The starting design is a 113-residue nanobody modelled against 3-methyl-2-oxobutanoate hydroxymethyltransferase from Flavobacterium. It meets the target with all three binding loops (CDR1, CDR2 and CDR3) and a little framework.

Target sequence: MKKLFFVFFLVTNVIRAQEIEPKNVIENFFNGFHKKDTLALRATTHKDIVMQSVAKTKEGNKVTTESFSNFLKSIKSLPENLVFEERILDYKVQSDGLLAHVWTPYEFYVNGNLSHKGTNSFTLVKEKEQWVIIHIIDTRMR

Starting nanobody: DVQLQASGGGSVQAGGSLRLSCVASQNLDIVVFLGWYRQVPGSQRERVALIADTSTYYAGSVEGRFTISRDNAKNSIYLQMNNLKPEDSAVYYCRAMFSFDYWGQGTQVTVSS

Co-folded model of the target and the binder:
Amino acid sequence: MKKLFFVFFLVTNVIRAQEIEPKNVIENFFNGFHKKDTLALRATTHKDIVMQSVAKTKEGNKVTTESFSNFLKSIKSLPENLVFEERILDYKVQSDGLLAHVWTPYEFYVNGNLSHKGTNSFTLVKEKEQWVIIHIIDTRMR
Amino acid sequence: DVQLQASGGGSVQAGGSLRLSCVASQNLDIVVFLGWYRQVPGSQRERVALIADTSTYYAGSVEGRFTISRDNAKNSIYLQMNNLKPEDSAVYYCRAMFSFDYWGQGTQVTVSS
Repeated sequence: MKKLFFVFFLVTNVIRAQEIEPKNVIENFFNGFHKKDTLALRATTHKDIVMQSVAKTKEGNKVTTESFSNFLKSIKSLPENLVFEERILDYKVQSDGLLAHVWTPYEFYVNGNLSHKGTNSFTLVKEKEQWVIIHIIDTRMR
Repeated sequence: DVQLQASGGGSVQAGGSLRLSCVASQNLDIVVFLGWYRQVPGSQRERVALIADTSTYYAGSVEGRFTISRDNAKNSIYLQMNNLKPEDSAVYYCRAMFSFDYWGQGTQVTVSS
């Protein structure tokens, strides 16, 4: 006499989409930046990305806004043998699974020489299982 | 935002000299890239000279004849052009990359033989 023991294994088919975390998206952005790879840069960003910068001036702090397409054109217009590096000193990440923020103090090097320092603030959103950058604002100081 | 005013263009005989000036509306101290570009009608804008921090870059066609410099106290960049040739005739644009890229309105240089 077979006693049928029903063990219900809930086989959840965990379809793991390869999710790139907010920090990895920022790392990919900087890798694209350092390589002057505008396609790689575009791939990390939302189509409606806003880019801003804060500069200290004699009249106080000034905020500027620039289109991402103009930023890409600027990168393309630099000499190919010019080497620059935005060296990220830390990644402070906050996320609720839909919205993320990444705070990155940095040093900027041109041909191996320190040019300036500052901080980036990145806002990312999750769109179709992919984190993309929707806002960048930075500071620059000597 | 940042405005660049280019000047110093004009007409000159071959072998002559001109000095281009570009005045910025903001302090240039934190500007990483400063340069001069030129364009003839029907061509793409080409880099003539660039300052990247402490390094300078020149197009091969102008090396030894042109000198780029900056004067942060005057918020200015300069292009000294010596031994000018007819092929140097173009509109010359200054460039400053502060946070983003800014361009002057251009100044015409015409070199006659």

Numbering runs sequentially along each chain, without an antibody scheme. The binder's Phe33, Leu50, Ala52 and Tyr57 gather around a target loop carrying Leu78, Pro79 and Leu82. CDR2 also hydrogen-bonds to target Asn111, CDR1 reaches target Arg142, and CDR3 spans several target strands and the helix bearing Ser74 and Ser77.

Every structure and binding effect here is a computational prediction, not something measured in a laboratory. Each trial alters the baseline, the best design so far, and is compared with it. Changes are always to the binder.

## Trial 1: Tyrosine at 30

Problem: In CDR1, Ile30 only grazes target Ala55 and Arg142. Does p.Ile30Tyr compromise binding?

Solution: No, predicted binding is intact but no better, so the baseline stays. Tyr30 rests against target Met141 and Arg142 and makes a backbone hydrogen bond with Arg140. These added contacts bring no clear benefit.

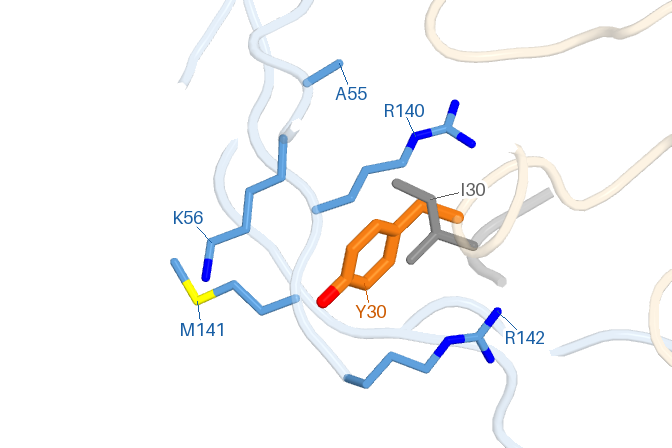
The p.Ile30Tyr change, old side chain gray and new orange, with target residues including Arg140, Met141 and Arg142 in blue. Here and below, any dashes link polar atoms that lie close in one sampled model; only those that persist from model to model count as bonds in the text.

## Trial 2: A change in each loop

Problem: Ile30 makes glancing contact, CDR2's Thr56 has no steady partner, and CDR3's Ser99 hydrogen-bonds to target Ser53. Does p.Ile30Gly/p.Thr56Ile/p.Ser99Gly tend to improve or spoil binding?

Solution: It seems to do neither in the model, and the baseline stands. Both glycines just brush target Arg140, and Ile56 finds no partner. The serine's hydrogen bond appears dispensable.

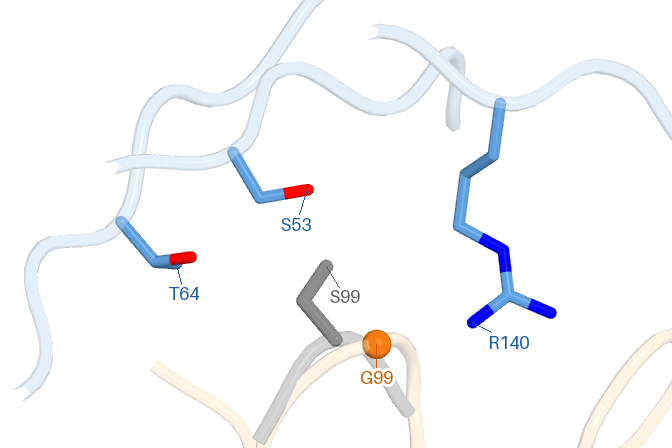
The p.Ser99Gly change with target Ser53, Thr64 and Arg140.

## Trial 3: Phenylalanine at 30

Problem: Ile30 still sits loosely by target Ala55 and Arg142. With p.Ile30Phe, would the binder hold on more firmly?

Solution: Yes, more firmly by prediction, and this becomes the baseline. Phe30 lies against target Arg140, Met141 and Arg142, with a backbone hydrogen bond to Arg140, while binder Asp53 gains a hydrogen bond to target Ser115. The ring plausibly covers the nonpolar stretches of those long side chains. Tyrosine's hydroxyl may carry a cost, though the contacts don't explain the difference.

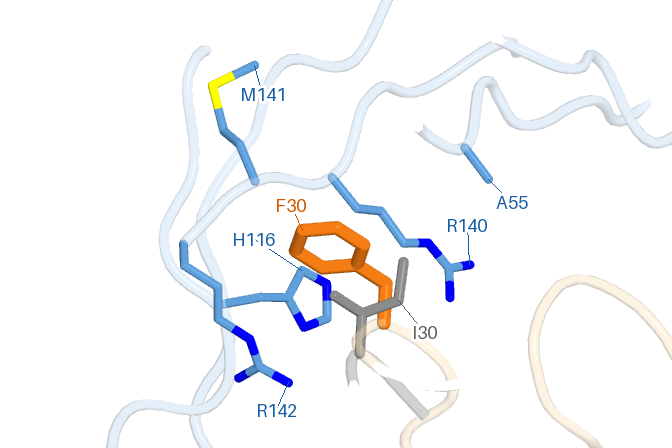
The p.Ile30Phe change with target His116, Arg140, Met141 and Arg142.

## Trial 4: Valine at 57

Problem: CDR2's Tyr57 rests on target Pro79 and Leu82 and hydrogen-bonds to Asn111. Is p.Tyr57Val an upgrade?

Solution: No, a predicted downgrade, and it is dropped. Of those partners, Val57 keeps only Pro79. It is probably too short to bridge the two target loops, and it has no hydroxyl to offer.

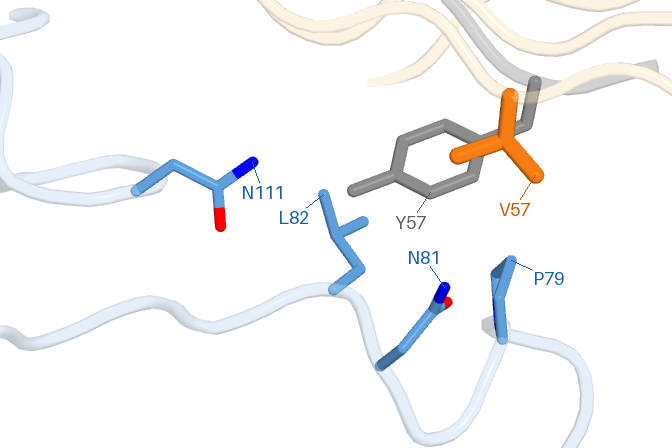
The p.Tyr57Val change with target Pro79, Leu82 and Asn111.

## Trial 5: Leucine at 98

Problem: In the baseline, CDR3's Phe98 meets the target's Phe33 and Phe108. Does p.Phe98Leu compromise binding?

Solution: No, computed binding is about the same, and the baseline stays. Leu98 contacts target Phe71 and Ser74 instead, with a backbone hydrogen bond to Arg140. This largely hydrophobic area seems to accept more than one shape.

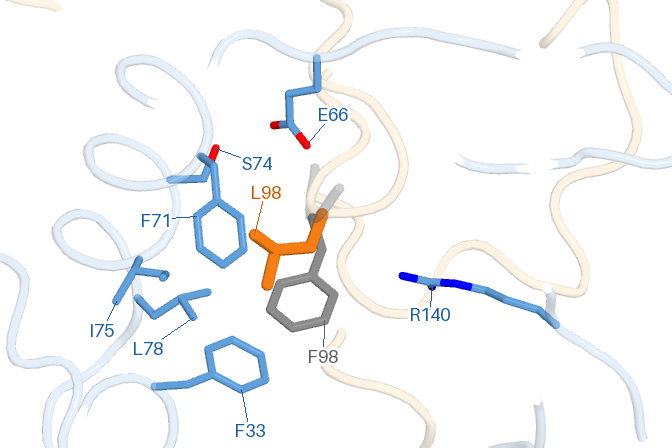
The p.Phe98Leu change with target Phe33, Phe71, Ser74 and Arg140.

## Trial 6: Larger residues at 53, 55 and 100

Problem: Binder Asp53 touches target Val110 and hydrogen-bonds to Ser115. Binder Ser55 bonds to target Asn111, and Phe100 has a backbone hydrogen bond with target Glu66. Does p.Asp53Phe/p.Ser55Leu/p.Phe100Tyr improve or spoil binding?

Solution: It tends to spoil predicted binding and is discarded. Phe53 spreads over target Val110 and Asn113 through Ser115, Leu55 touches target Asn111, and Tyr100 adds target Thr64. Losing both CDR2 hydrogen bonds may outweigh the extra packing, but this trial isolates no single change.

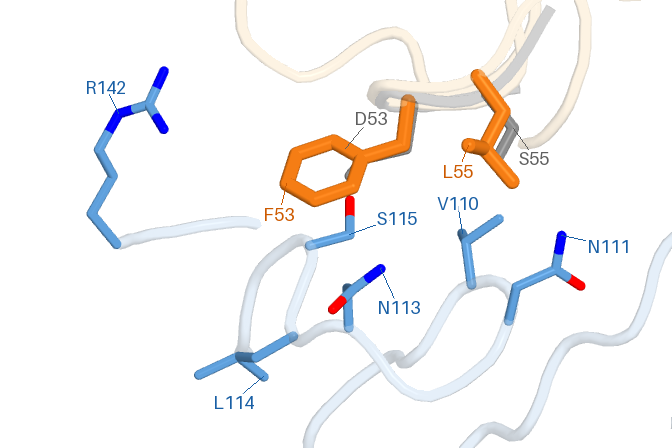
The p.Asp53Phe/p.Ser55Leu changes with target Val110, Asn111, Asn113 and Ser115.

## Trial 7: Tyrosine at 99

Problem: Ser99 now hydrogen-bonds to target Arg140. Would p.Ser99Tyr give a firmer hold?

Solution: No, the modelled hold is about as firm as before, so serine stays. Tyr99 reaches target Met51, Phe71 and Asp138, hydrogen-bonding to the last, while binder Gln26 shifts from target Thr57 to Lys62. A ring apparently fits here without being needed.

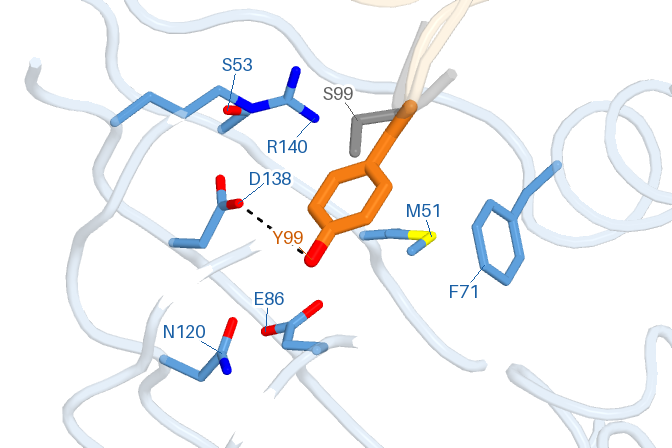
The p.Ser99Tyr change with target Met51, Phe71, Asp138 and Arg140.

## Trial 8: Tyrosine at 100

Problem: Phe100 engages target Glu66 through a backbone hydrogen bond. Is p.Phe100Tyr alone an upgrade?

Solution: No, more of a predicted sidegrade, and it is not kept. Tyr100 leans on target Thr64 and loses that bond. This suggests that the CDR2 changes caused the setback in trial 6.

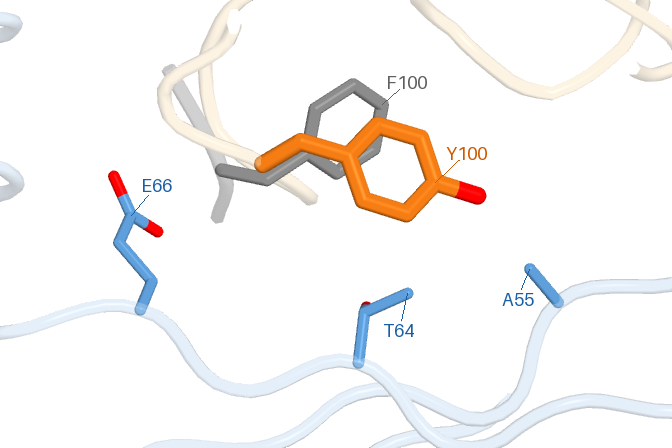
The p.Phe100Tyr change with target Ala55, Thr64 and Glu66.

## Trial 9: Aspartate at 55

Problem: Binder Ser55 hydrogen-bonds to Asn111 in a target loop. Does p.Ser55Asp compromise binding?

Solution: No, predicted binding holds level, and the baseline is unchanged. Asp55 keeps the bond, probably because either small polar side chain can partner the asparagine's amide.

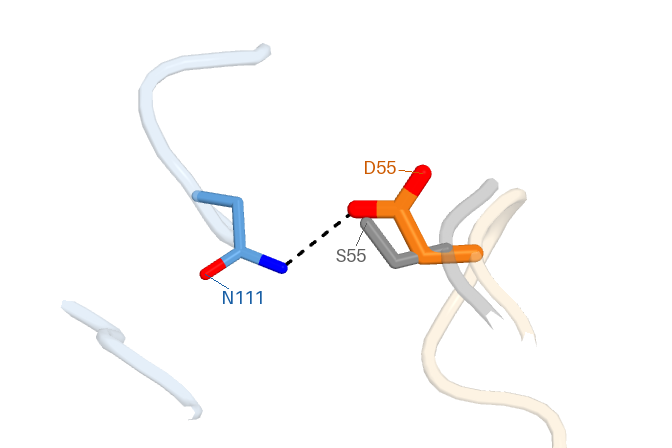
The p.Ser55Asp change with target Asn111.

## Trial 10: Arginine at 52

Problem: CDR2's Ala52 sits against target Leu82. Does p.Ala52Arg tend to improve or spoil binding?

Solution: It is predicted to spoil it badly, so alanine stays. The model cannot place this binder reliably, leaving no new contacts to interpret. A long, charged side chain probably cannot fit where a methyl group meets leucine.

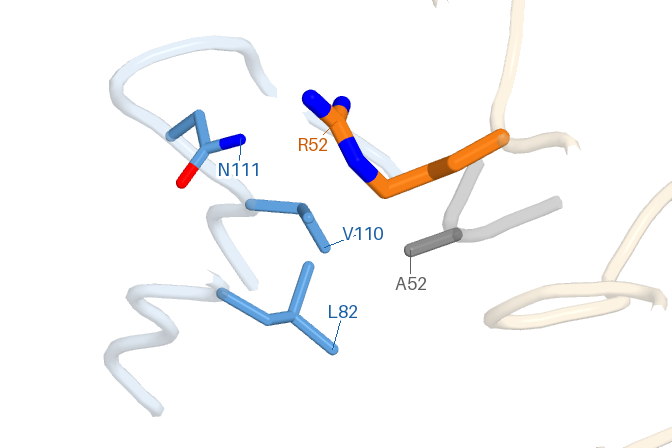
The p.Ala52Arg change with target Leu82, Val110 and Asn111.

## Trial 11: Two charges and a glycine

Problem: Phe30 covers target Arg140 through Arg142, while Ser55 and Ser99 hydrogen-bond to target Asn111 and Arg140, respectively. Would the binder hold more firmly with p.Phe30Arg/p.Ser55Asp/p.Ser99Gly?

Solution: No, far less firmly in the prediction, and the set is dropped. Arg30 only skims the ring's former site, Asp55 keeps its bond, and Gly99 grazes target Glu66. Since the other two changes are tolerated in earlier trials, suspicion falls on Arg30, which puts positive charge beside two target arginines.

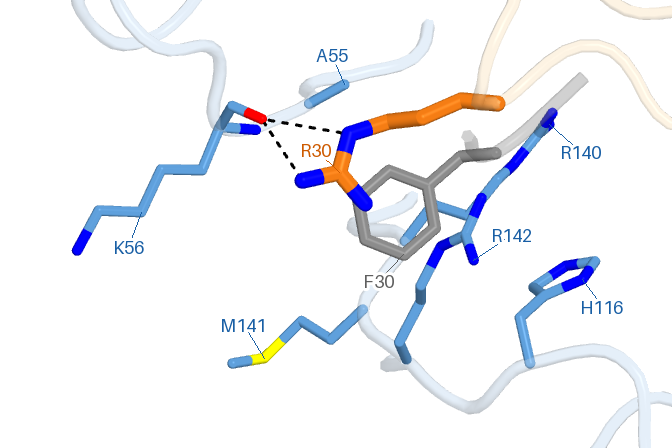
The p.Phe30Arg change with target Lys56, Arg140, Met141 and Arg142.

## Trial 12: Two glycines and a glutamate

Problem: Binder Asp53 contacts target Val110 and Ser115, Thr54 hardly reaches target Asn113, and Ser99 bonds to target Arg140. Is p.Asp53Gly/p.Thr54Glu/p.Ser99Gly an upgrade?

Solution: Yes, a predicted upgrade, and all three changes enter the baseline. Glu54 lies against target Asn113 and hydrogen-bonds to it, Gly53 brushes target Val110, and Gly99 forms a backbone hydrogen bond with target Thr64. Glutamate's reach and glycine's flexibility may both help, but the credit belongs to the set.

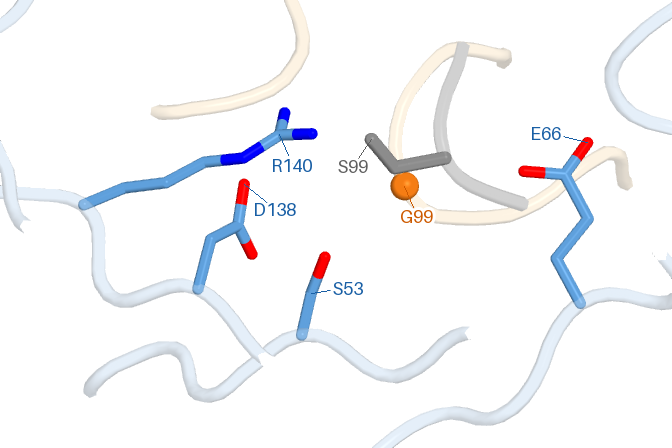
The p.Ser99Gly change with target Ser53, Glu66, Asp138 and Arg140.

## Trial 13: Glycine at 100

Problem: Phe100 now rests on target Thr64 and retains its backbone bond with Glu66. Does p.Phe100Gly compromise binding?

Solution: No, computed binding is essentially unchanged, and the baseline stays. Gly100 scarcely meets target Glu66, while binder Val31 gains a backbone hydrogen bond with target Arg142. Either the ring contributes little or adjustments elsewhere compensate.

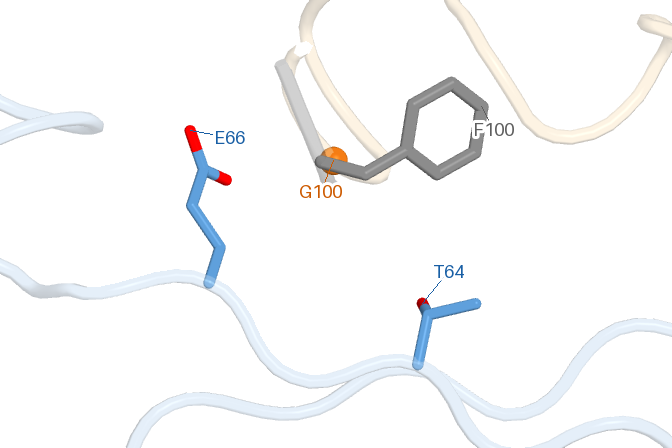
The p.Phe100Gly change with target Thr64 and Glu66.

## Trial 14: Isoleucine at 102

Problem: Tyr102, at the end of CDR3, lightly brushes target Thr64. Does p.Tyr102Ile improve or spoil binding?

Solution: It seems to do neither in the prediction, so tyrosine remains. Ile102 makes no lasting target contact, as might be expected at the edge of an interface.

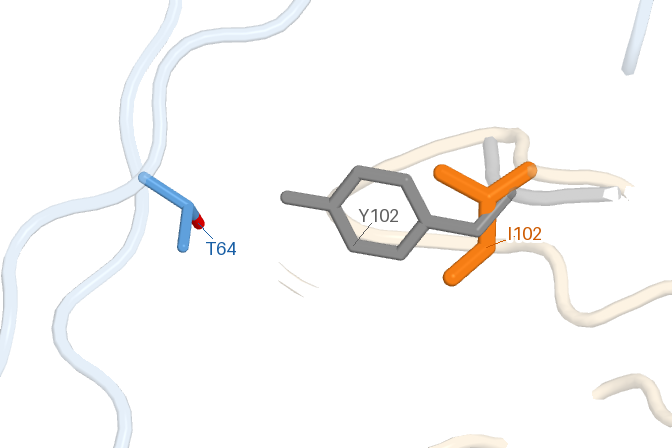
The p.Tyr102Ile change with target Thr64.

## Trial 15: Positions 29, 32 and 50

Problem: Asp29 forms a salt bridge with target Arg142, Val32 touches target Phe108, and Leu50 rests on target Pro79. Would p.Asp29Ser/p.Val32His/p.Leu50Gly make the hold firmer?

Solution: No, the predicted hold is far weaker, and the set is discarded. Ser29 and Gly50 lose touch with the target, while His32 meets target Phe108 and His116. Binder Phe30 also loses its grip on target Arg140. Several losses probably add up.

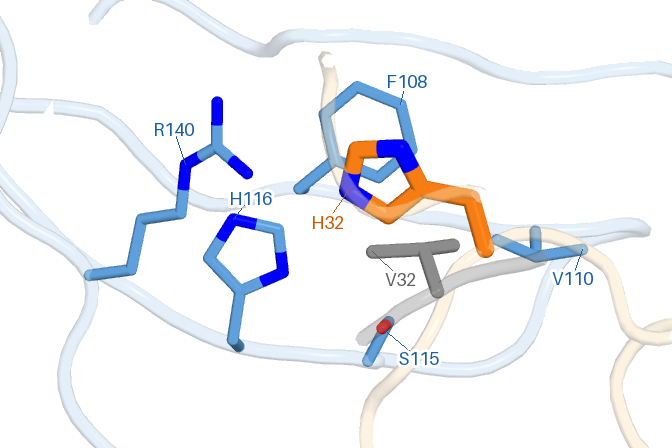
The p.Val32His change with target Phe108, His116 and Arg140.

## Trial 16: Histidine at 32

Problem: CDR1's Val32 makes a nonpolar contact with target Phe108. Is p.Val32His by itself an upgrade?

Solution: No, a computed downgrade, so valine stays. His32 lies against target Ser115 and His116 instead. The larger, more polar ring probably suits this spot less well. The milder loss suggests that the changes at 29 and 50, singly or together, also hurt in trial 15.

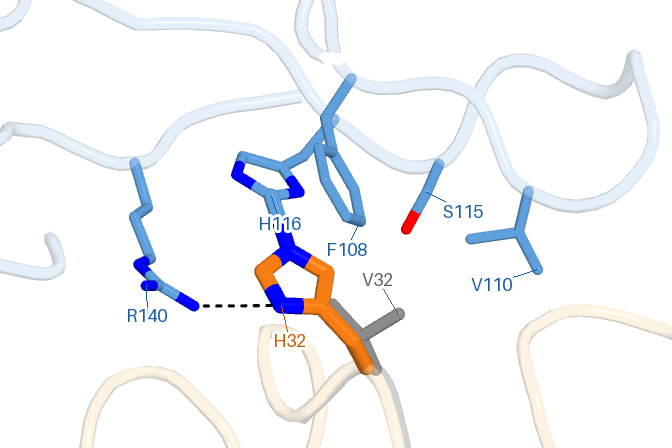
The p.Val32His change with target Phe108, Ser115 and His116.

## Trial 17: Positions 54, 98 and 100

Problem: Glu54 hydrogen-bonds to target Asn113, Phe98 meets target Phe33 and Phe108, and Phe100 leans on target Thr64. Does p.Glu54Arg/p.Phe98Gly/p.Phe100Gly compromise binding?

Solution: No, predicted binding is about level, and the baseline stands. Arg54 still touches target Asn113, Gly98 keeps the backbone bond with target Arg140, and Gly100 grazes target Glu66. The backbone may matter most here, though the contacts don't explain why losing two rings costs so little.

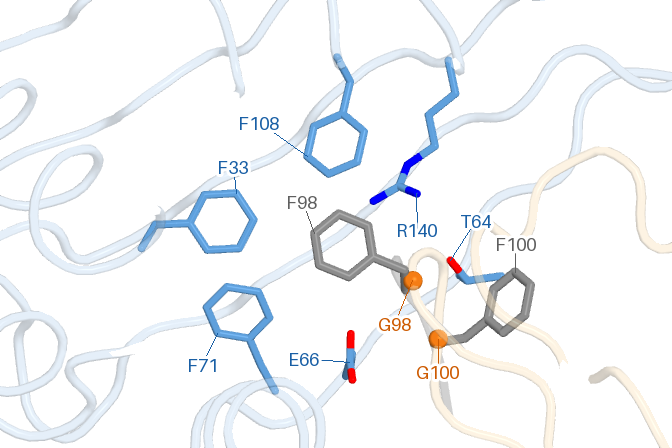
The p.Phe98Gly/p.Phe100Gly changes with target Phe33, Thr64, Glu66, Phe108 and Arg140.

## Trial 18: Phenylalanine at 97

Problem: CDR3's Met97 only skims target Ser74, Ser77 and Leu78. Does p.Met97Phe tend to improve or spoil binding?

Solution: It tends to improve predicted binding and joins the baseline. Phe97 settles against target Ser74 and Leu78, and binder Arg95 replaces Asp101 as that serine's hydrogen-bond partner. A rigid ring probably fills the space at the helix end better than flexible methionine.

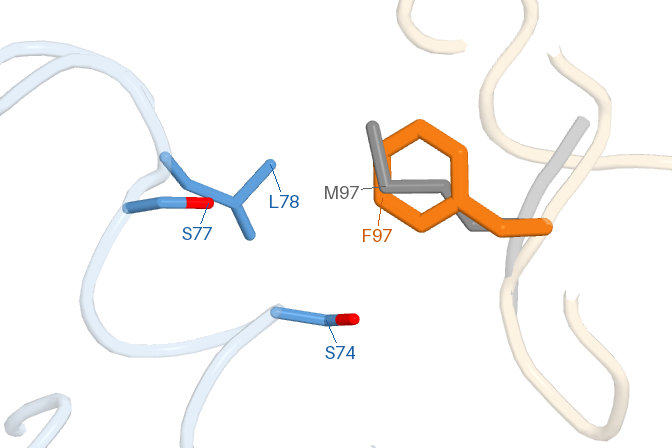
The p.Met97Phe change with target Ser74, Ser77 and Leu78.

## What this target wants

The best design carries p.Ile30Phe/p.Asp53Gly/p.Thr54Glu/p.Met97Phe/p.Ser99Gly. It is predicted to bind far better than the start, and its interface is modelled with confidence.

Final nanobody: DVQLQASGGGSVQAGGSLRLSCVASQNLDFVVFLGWYRQVPGSQRERVALIAGESTYYAGSVEGRFTISRDNAKNSIYLQMNNLKPEDSAVYYCRAFFGFDYWGQGTQVTVSS

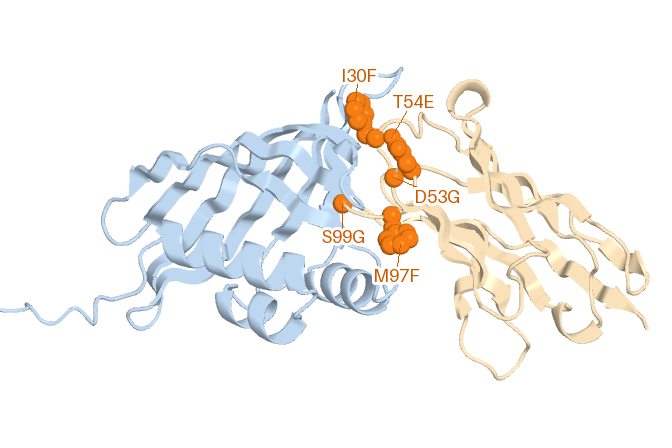
The whole final complex, target pale blue and binder pale orange, with side chains that differ from the start as orange spheres.

The predictions favor phenylalanine at two binder positions that begin with loose contact: 30, against target Arg140 through Arg142, and 97, against target Ser74 and Leu78. They also favor keeping small Ala52 on target Leu82, nonpolar Val32 on target Phe108, and Tyr57 bridging target Pro79, Leu82 and Asn111. Binder Asp29 and Leu50 look worth keeping, though neither is tested alone.

Along CDR2, the predictions favor a small hydrogen-bonding residue at 55, and Gly53 with Glu54 as a set with CDR3's Gly99. Binder positions 98, 99, 100 and 102 accept quite different side chains, so extra contacts there need not strengthen predicted binding.

The changes to avoid, by these predictions, are a long charged residue at 52, a short one at 57 and histidine at 32. Combined changes also argue, less directly, against positive charge at 30 and against replacing the polar pair at 53 and 55 with bulky hydrophobic side chains.